Target: the NTP pyrophosphohydrolase MazG putative catalytic core domain-containing protein from Leeuwenhoekiella sp.

Target sequence: MDDNLKKVTESHTKIVEDCLKERVRQNEKFGWNRYHHPAEWLMILGEEVGEVNEEGVNYTFSDNEAKQLKALKDMRTELVQVAAVAMAMIEDLDDHHLPIYKHIDKNDTN

Starting antibody Fv, with heavy (HC) and light (LC) chains each numbered sequentially: VH: QVQLVQSGAEVRKPGASVKVSCKASGDSFRNVSISWVRQAPGQGLEWMGGIYPVYGVTNYAQAFQGRVTITANESTSTAYMELSSLRSEDTAIYYCARGKNRRRKFHYWGAGTLVTVSS VL: DIQMTQSPSTLSASIGDRVTITCRASEGVYRRLAWYQQKPGKAPKLLIYKADYLQSGAPSRFSGSGSGTDFTLTISSLQPDDFATYYCQQYEYYPLTFGGGTKLEIK

The two are predicted to dock like this:
Amino acid sequence: MDDNLKKVTESHTKIVEDCLKERVRQNEKFGWNRYHHPAEWLMILGEEVGEVNEEGVNYTFSDNEAKQLKALKDMRTELVQVAAVAMAMIEDLDDHHLPIYKHIDKNDTN
Amino acid sequence: QVQLVQSGAEVRKPGASVKVSCKASGDSFRNVSISWVRQAPGQGLEWMGGIYPVYGVTNYAQAFQGRVTITANESTSTAYMELSSLRSEDTAIYYCARGKNRRRKFHYWGAGTLVTVSS
Amino acid sequence: DIQMTQSPSTLSASIGDRVTITCRASEGVYRRLAWYQQKPGKAPKLLIYKADYLQSGAPSRFSGSGSGTDFTLTISSLQPDDFATYYCQQYEYYPLTFGGGTKLEIK
Repeated sequence: MDDNLKKVTESHTKIVEDCLKERVRQNEKFGWNRYHHPAEWLMILGEEVGEVNEEGVNYTFSDNEAKQLKALKDMRTELVQVAAVAMAMIEDLDDHHLPIYKHIDKNDTN
Repeated sequence: QVQLVQSGAEVRKPGASVKVSCKASGDSFRNVSISWVRQAPGQGLEWMGGIYPVYGVTNYAQAFQGRVTITANESTSTAYMELSSLRSEDTAIYYCARGKNRRRKFHYWGAGTLVTVSS
Repeated sequence: DIQMTQSPSTLSASIGDRVTITCRASEGVYRRLAWYQQKPGKAPKLLIYKADYLQSGAPSRFSGSGSGTDFTLTISSLQPDDFATYYCQQYEYYPLTFGGGTKLEIK
């Protein structure tokens, strides 16, 4: 393993674990190996990003440190959900969308 | 100021269809989800479905799947809800509602459109 | 679908009373729970979002609490303007679902 990759892996272990736990929760609720049109995924992703933005507003306009801390904790939770959706989108692209175009992907073997 | 202006009251017979419009003003139609929520007389609120107009993506509650069609016209900032195979139980006020910037809670509501289904 | 159960369905109270309304979700919805106020002949109005954040312009006597499955709306000192029907709504999962409502009436 590249030394720089090892550093990132070690510093992100908890973050990745939280994201993977959310991926499992979503799959148990909505099914494993989901298919969506890319526009549907973009809607889902946009909604989760909207929740992150809301916590940014709550943080910025909070009038005390306790409210600021609460908003940052809520933001972290929303960011884990954004990351989990992005992972599900990549999975769906790899499994259901990109394979359709293998016959024209000239750089696939490189 | 965001405003949602709905079309006027409708009267229909059982078996017919109805199409209700909701025109948005004061804010971008581009970055929002428009939902339809109905309320029968003396009853609670029931989410029917919604549309994300930029992508044309729709989502419908199971109770209305197959009977409801939600569409949008971005150039006129107008969403539409069409409910088919009407029954007397469909008599209700139909609201359009939206959140701020792609959010799923409803900051803005239309005044409602009464749809009466009677023989 | 996530069922939202509100209680009580009707509540009689006097001006100045402290009022608490509850909402229970059939599955955990984190803190993605909103409260609406609706007066007769009017559209609902957002009061509380994310369980306990007061919507801009809502009176400070309204507060919310809870996470997961159990949520409450509290009015600290009931005013004449507060006699209305209140709805909770979860927004974690599609379909979006509302509670059955709590009608707050003058005693």

Nothing here was measured, and every structure and effect on binding is a computed prediction.

## Round 1

With HC N101F, predicted affinity for the target fell sharply from that of the starting design. HC Asn101, in CDR-H3, had only grazed the target's Gly50 and Asn53. The mutant could not be placed reliably on the target, so no new contacts explained the loss. The large ring may not have fitted the loop as it then stood.

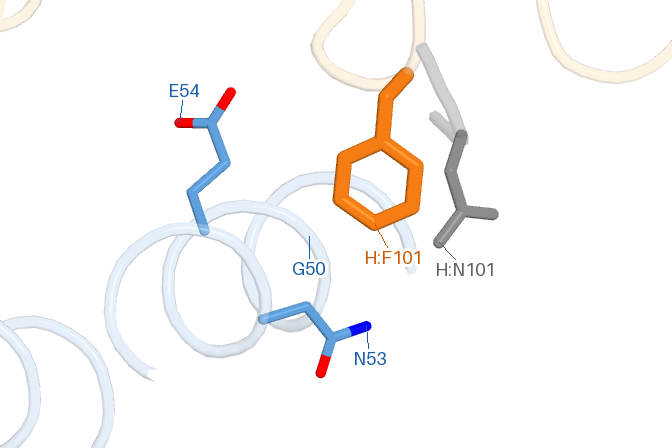
HC N101F near target Gly50, Asn53 and Glu54, with the old side chain gray, the new one orange and target residues blue. In every panel, a dashed line is a polar contact in that particular model; the discussion ignores those that don't recur across predictions.

## Round 2

The predicted effect of LC K50E/Y91F on binding was strongly unfavorable. LC Lys50, in CDR-L2, had formed salt bridges with the target's Glu51, Glu54, Glu55 and Glu78, while LC Tyr91 had just reached Glu51. No dependable model of the complex emerged. Repulsion between the new glutamate and this acidic cluster seemed the likeliest cause, though the two mutations were not separated.

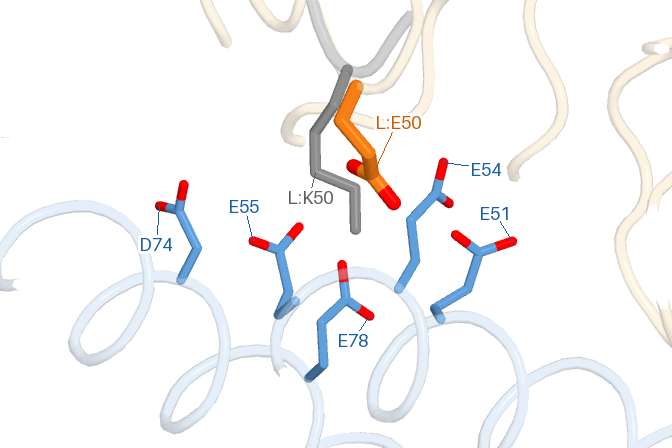
LC K50E among target Glu51, Glu54, Glu55, Asp74 and Glu78.

## Round 3

When HC Y52F and LC R32Y were made together, binding was expected to be poorer. HC Tyr52, in CDR-H2, had rested against target Met43. LC Arg32, in CDR-L1, had paired with target Glu48 and Glu78, lain against Glu51 and hydrogen-bonded to Gln81. The mutant's position was uncertain. Losing a positive charge among glutamates was a plausible cost, but the lost HC hydroxyl could also have mattered.

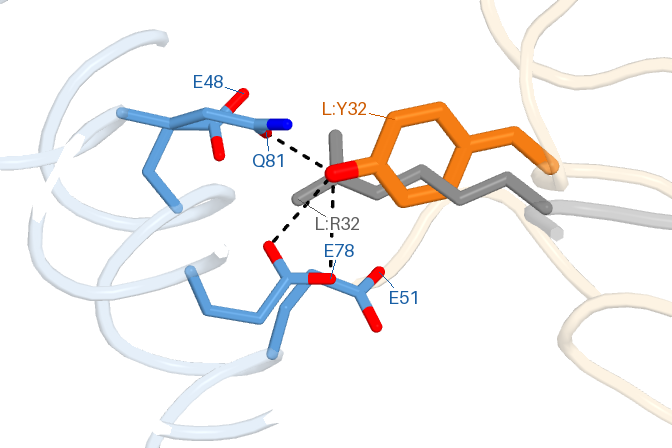
LC R32Y with target Glu48, Glu51, Glu78 and Gln81.

## Round 4

With LC Y30N, modelled affinity increased, and this became the best design so far. LC Tyr30, in CDR-L1, had hydrogen-bonded to the target's Glu22 and Arg25 and packed against Arg25 and Gln81. The asparagine merely brushed Arg25. The contacts did not account for the gain, but the tyrosine's interactions appeared dispensable.

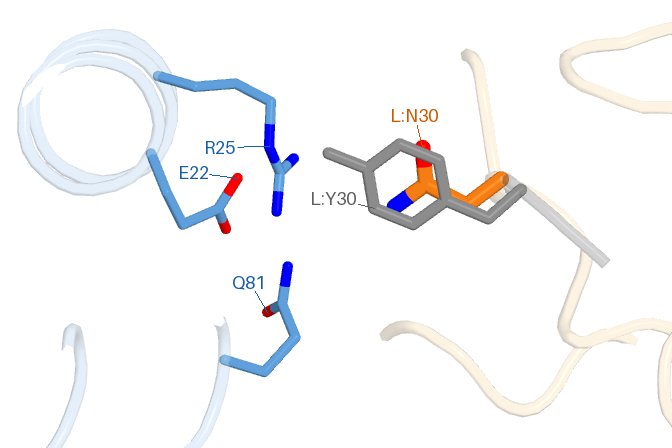
LC Y30N beside target Glu22, Arg25 and Gln81.

## Round 5

HC R102N with LC Y93W had a favorable predicted effect, and both were carried forward. In CDR-H3, HC residue 102 moved its packing from target Gly46 to Glu47. In CDR-L3, LC Tyr93 had hydrogen-bonded to target Arg25 and leaned on Lys29 and Phe30, whereas the tryptophan packed against all three.

A broad ring could suit a phenylalanine flanked by the long carbon stems of basic side chains, but neither mutation could be credited alone. HC Tyr55 also gained packing on target Ala39, while LC Glu92 came near the like-charged target Glu22.

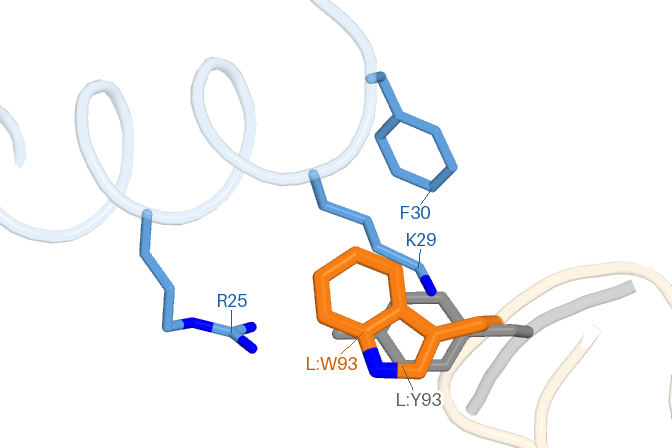
LC Y93W with target Arg25, Lys29 and Phe30.

## Round 6

When LC Y49T was made, binding was expected to be poorer than for the best design so far. LC Tyr49, a framework residue, had lain against target Glu54 and hydrogen-bonded to Asn58. Threonine made only a hydrogen bond to Glu54 and was probably too short to span both. HC Arg103 also shifted from target Gly50 and Glu54 toward Met43 and Glu47, and HC Asn102 gained a hydrogen bond to Glu51.

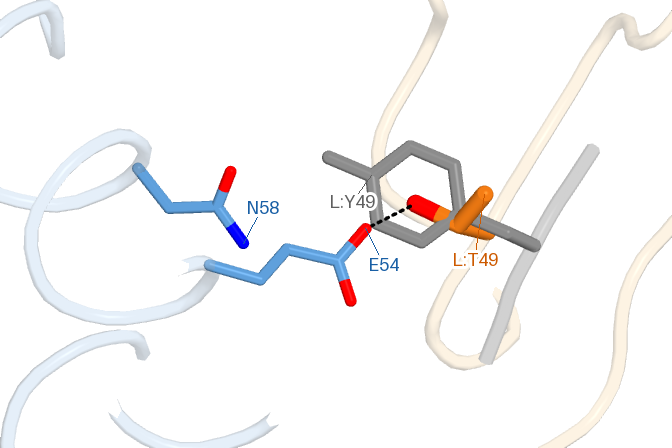
LC Y49T near target Glu54 and Asn58.

## Round 7

With LC E27V/Y49I, predicted affinity dropped steeply. In CDR-L1, valine gave up the salt bridge from LC Glu27 to target Lys29 and found no lasting contact. LC Ile49 scarcely reached target Glu54 and could not hydrogen-bond to Asn58. Nearby, LC Tyr53 lost packing on target Glu55 and Asp74, although LC Lys50 gained contact with Glu51. The result fitted a preference for tyrosine at LC 49, but the lost charge pair may have shared the blame.

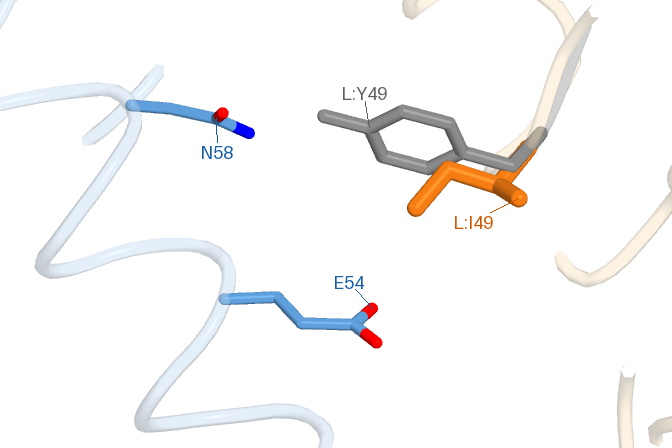
LC Y49I near target Glu54 and Asn58.

## Round 8

The computed effect of HC R104H with LC E92T was highly unfavorable. HC Arg104, in CDR-H3, had formed salt bridges with target Glu47 and Glu48, and LC Glu92, in CDR-L3, had formed one with Arg25. The mutant's binding arrangement could not be established. Threonine is neutral and histidine mostly so, which suggested that at least one of the original charges mattered.

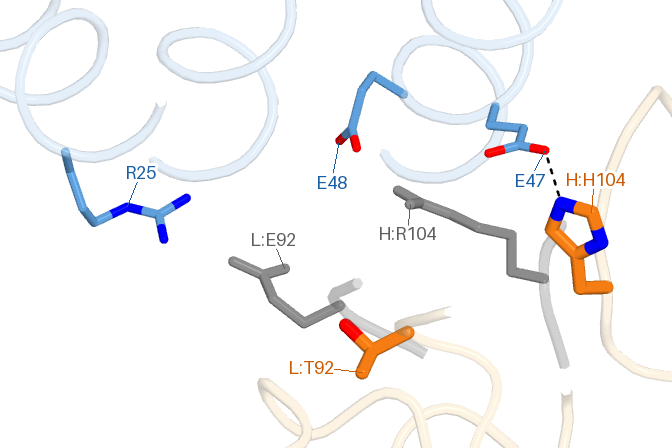
HC R104H and LC E92T with target Arg25, Glu47 and Glu48.

## Round 9

When HC R103Y was made, binding was expected to be comparable, and the arginine stayed. HC Arg103 had hydrogen-bonded to the backbone of target Gly50, packed against Gly50 and Glu54, and formed a salt bridge with Glu54. Tyrosine kept the backbone bond, added another at Glu54 and spread its packing to Glu51. A positive charge therefore seemed unnecessary here, despite the acidic surroundings.

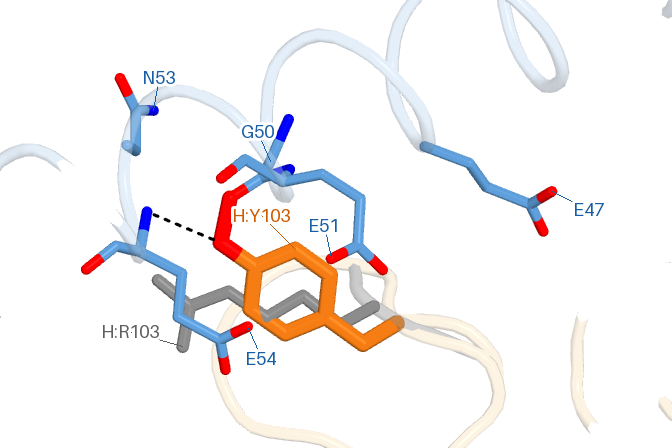
HC R103Y with target Glu47, Gly50, Glu51, Asn53 and Glu54.

## Round 10

With HC N101F/R103G, predicted affinity rose, giving a new best design so far. Where HC Asn101 had only skimmed target Gly50, the phenylalanine covered Gly50, Asn53, Glu54 and Val57. HC Gly103 made no persistent contact, and HC Asn102 gained hydrogen bonds to the target's Glu47 backbone and to Glu51. LC Lys50 lost its salt bridge to Glu54 and its packing on Glu55.

The same phenylalanine had fared badly in round 1, when HC Arg103 occupied this patch. Glycine may have cleared room for the ring to lie on the helix, where target Gly50 has no side chain to obstruct it. The mutations kept in rounds 4 and 5 could also have contributed.

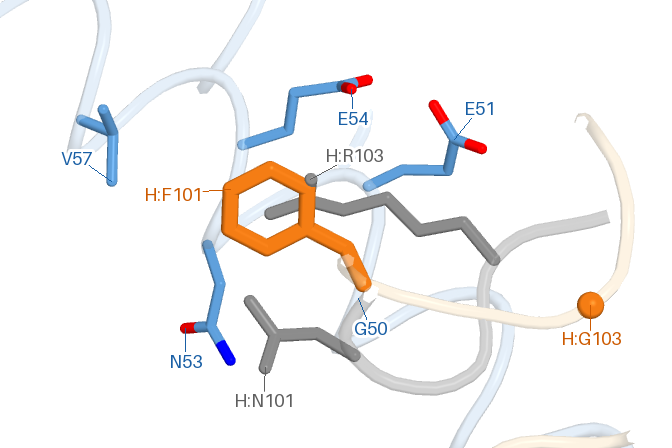
HC N101F/R103G with target Gly50, Glu51, Asn53, Glu54 and Val57.

## Round 11

HC S28N/Y52H had essentially no predicted effect on binding and was not kept. HC residue 28, in CDR-H1, made no stable contact in either form. HC His52 packed against target Met43 as the tyrosine had, suggesting that a smaller ring could serve. HC Tyr55 and Val57 also picked up Met43, while Tyr55 let go of target Ala39.

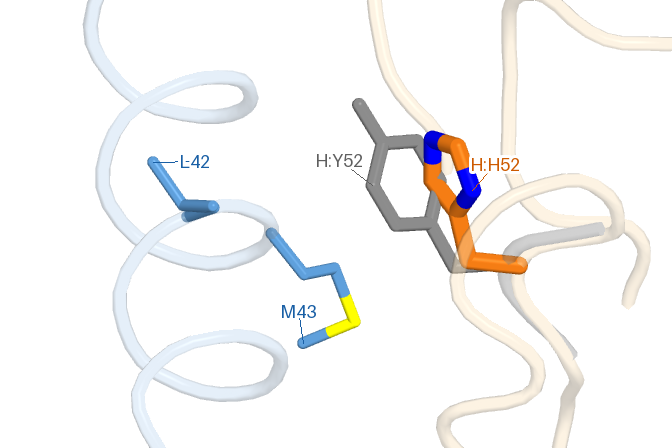
HC Y52H beside target Leu42 and Met43.

## Round 12

When LC D52Q was made, binding was expected to be poorer. LC Asp52, in CDR-L2, had formed a salt bridge with target Lys70. Glutamine still hydrogen-bonded to that lysine and packed against it, so the loss pointed to the negative charge itself. That charge may also have offset LC Arg31, which sat close to the same lysine.

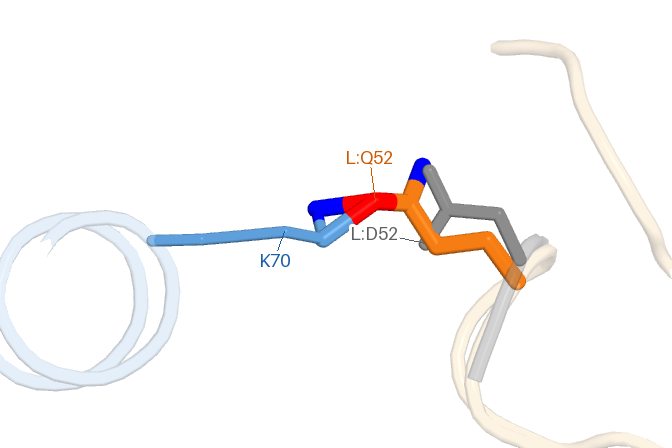
LC D52Q beside target Lys70.

## Round 13

With HC Y52H and LC N30I, modelled affinity stayed about level, and neither was adopted. HC His52 again rested on target Met43, with the same neighboring shifts as in round 11. LC Ile30 lightly touched target Arg25 and Gln81, little more than the asparagine had done. This position seemed to tolerate either a polar or a nonpolar side chain of modest size.

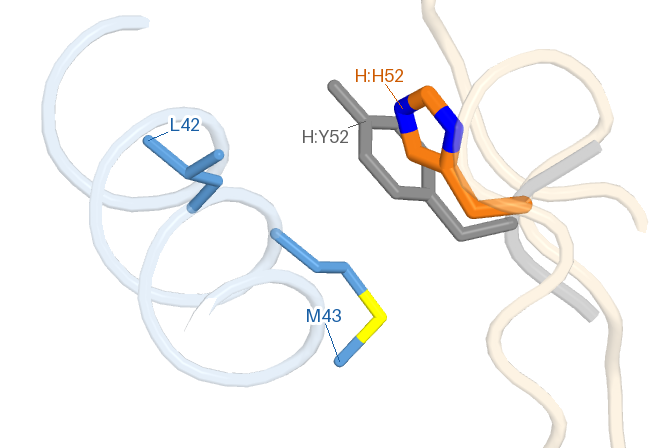
HC Y52H with target Leu42 and Met43.

## Round 14

The predicted effect of LC R31N/R32Y was unfavorable. LC Asn31 lost the arginine's salt bridge to target Asp74, along with its awkward proximity to Lys70. LC Tyr32 traded salt bridges with target Glu48 and Glu78 for hydrogen bonds to Glu78 and Gln81, and LC Lys50 lost its pairing with Glu51. Neutral contacts apparently could not replace the two positive charges on this acidic face, though the cost of each was unresolved.

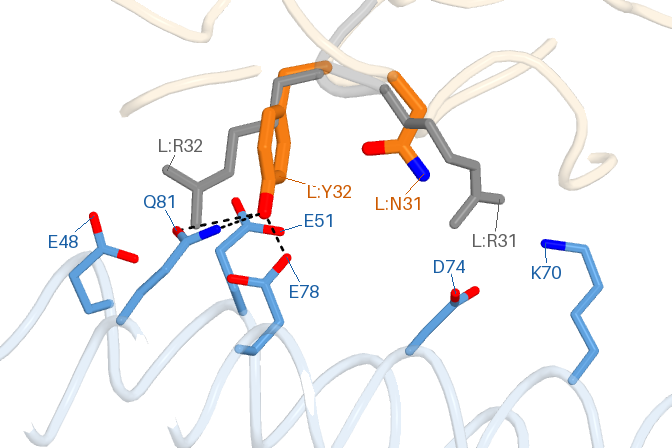
LC R31N/R32Y with target Glu48, Glu51, Lys70, Asp74, Glu78 and Gln81.

## Round 15

When LC W93I was made, binding was expected to be comparable, and the tryptophan remained. Isoleucine still packed against target Lys29 and Phe30 but no longer reached Arg25. New hydrogen bonds, from the LC Gly28 backbone to target Lys29 and from LC Asn30 and Arg32 to Gln81, may have compensated. Nonpolar bulk seemed sufficient here, even without a ring.

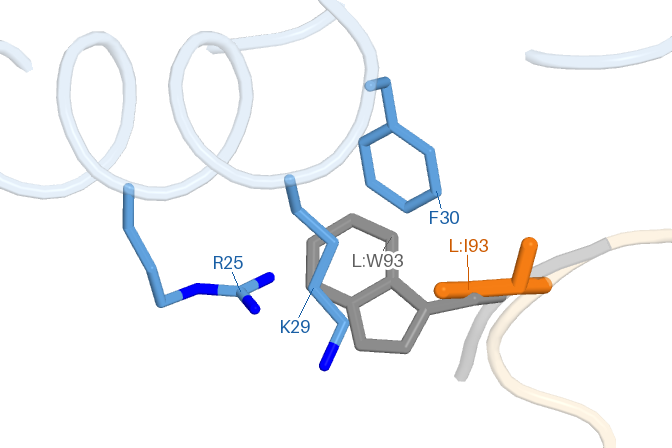
LC W93I with target Arg25, Lys29 and Phe30.

## Round 16

With HC Y55H and LC D52F, predicted affinity decreased greatly. HC Tyr55, in CDR-H2, had covered target Ala39 and Leu42, but histidine reached only Leu42. LC Phe52 packed against target Lys70 with no charge to pair with it. LC Lys50 also lost its salt bridge to target Glu51, and LC Tyr53 its packing on Lys70. Both mutations plausibly hurt, one by shrinking a hydrophobic contact and the other by removing a charge pair.

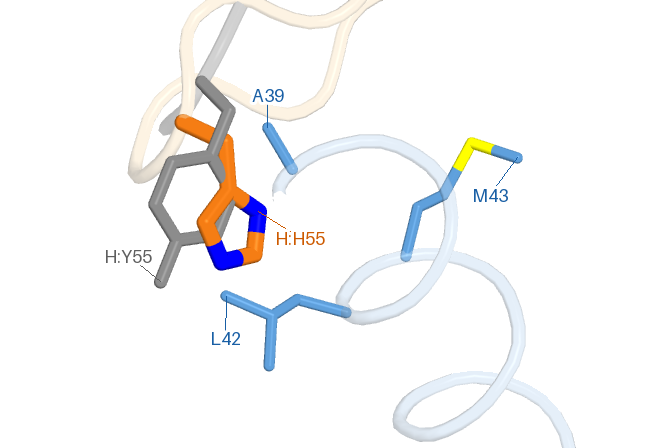
HC Y55H near target Ala39, Leu42 and Met43.

## Round 17

The computed effect of HC Y55T with LC D52Y was strongly unfavorable. HC Thr55 kept target Ala39 but lost Leu42. LC Tyr52 lay against target Lys70 and hydrogen-bonded to Asp74, and LC Arg31 no longer sat close to Lys70. Every design lacking LC Asp52 had thus fared worse, consistent with a need for its charge. HC 55 was never changed alone, so its share remained uncertain.

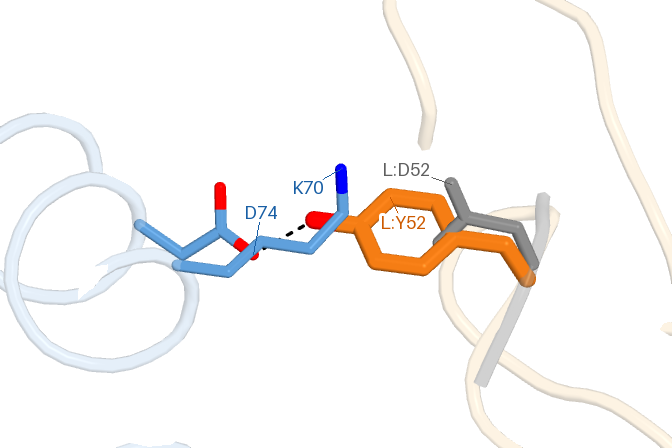
LC D52Y with target Lys70 and Asp74.

## Round 18

When LC R32H/W93N was made, binding was expected to be poorer. LC His32 lost the salt bridges to target Glu48 and Glu78, making only faint contact with Glu78 and Gln81. LC Asn93 retained just Phe30 of the tryptophan's three partners. Target Lys29 switched its salt bridge from LC Glu27 to LC Glu92. Lost charge, reduced nonpolar coverage or both could have explained the decline.

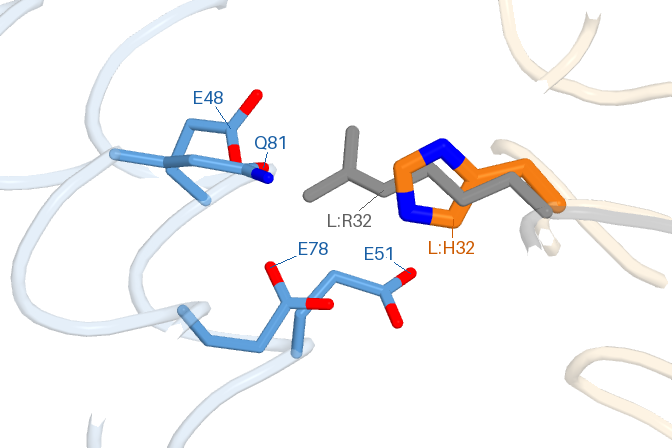
LC R32H with target Glu48, Glu51, Glu78 and Gln81.

## The resulting design and the target's preferences

The best design overall came from round 10 and carried HC N101F/R102N/R103G and LC Y30N/Y93W. It was predicted to bind far better than the starting design, with moderate confidence in the modelled interface.

Final sequence: VH: QVQLVQSGAEVRKPGASVKVSCKASGDSFRNVSISWVRQAPGQGLEWMGGIYPVYGVTNYAQAFQGRVTITANESTSTAYMELSSLRSEDTAIYYCARGKFNGRKFHYWGAGTLVTVSS VL: DIQMTQSPSTLSASIGDRVTITCRASEGVNRRLAWYQQKPGKAPKLLIYKADYLQSGAPSRFSGSGSGTDFTLTISSLQPDDFATYYCQQYEWYPLTFGGGTKLEIK

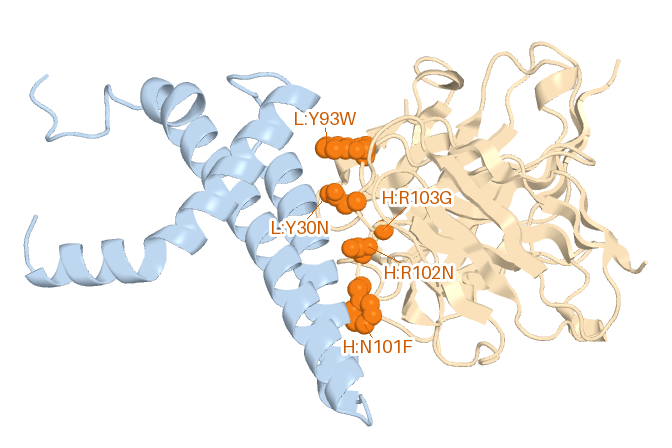
The final complex, with the target pale blue, the binder pale orange and side chains that differ from the start as orange spheres.

The predictions favored positive side chains facing the target's acidic helical surface: LC Arg32 at Glu48 and Glu78, LC Lys50 at Glu51, Glu55 and Glu78, and HC Arg104 at Glu47. This evidence came from paired mutations. HC Lys105 also paired with target Glu51 and Glu54 but was never varied. Acidic residues suited the target's basic sites, most clearly LC Asp52 at Lys70, and less certainly LC Glu27 at Lys29 and LC Glu92 at Arg25.

The favored packing came from HC Phe101 over target Gly50 to Val57, alongside HC Asn102 and Gly103, and from LC Tyr49 across Glu54 and Asn58. HC Tyr55 appeared to suit target Ala39 and Leu42. There was more freedom at HC 52 (tyrosine or histidine against Met43), LC 93 (tryptophan or isoleucine against Lys29 and Phe30) and LC 30 (asparagine or isoleucine).

The predictions argued against an acid facing the glutamate cluster, neutral replacements for LC Arg32 or Asp52, and smaller residues at LC 49 or HC 55. They also disfavored HC Phe101 in the original arginine-rich loop.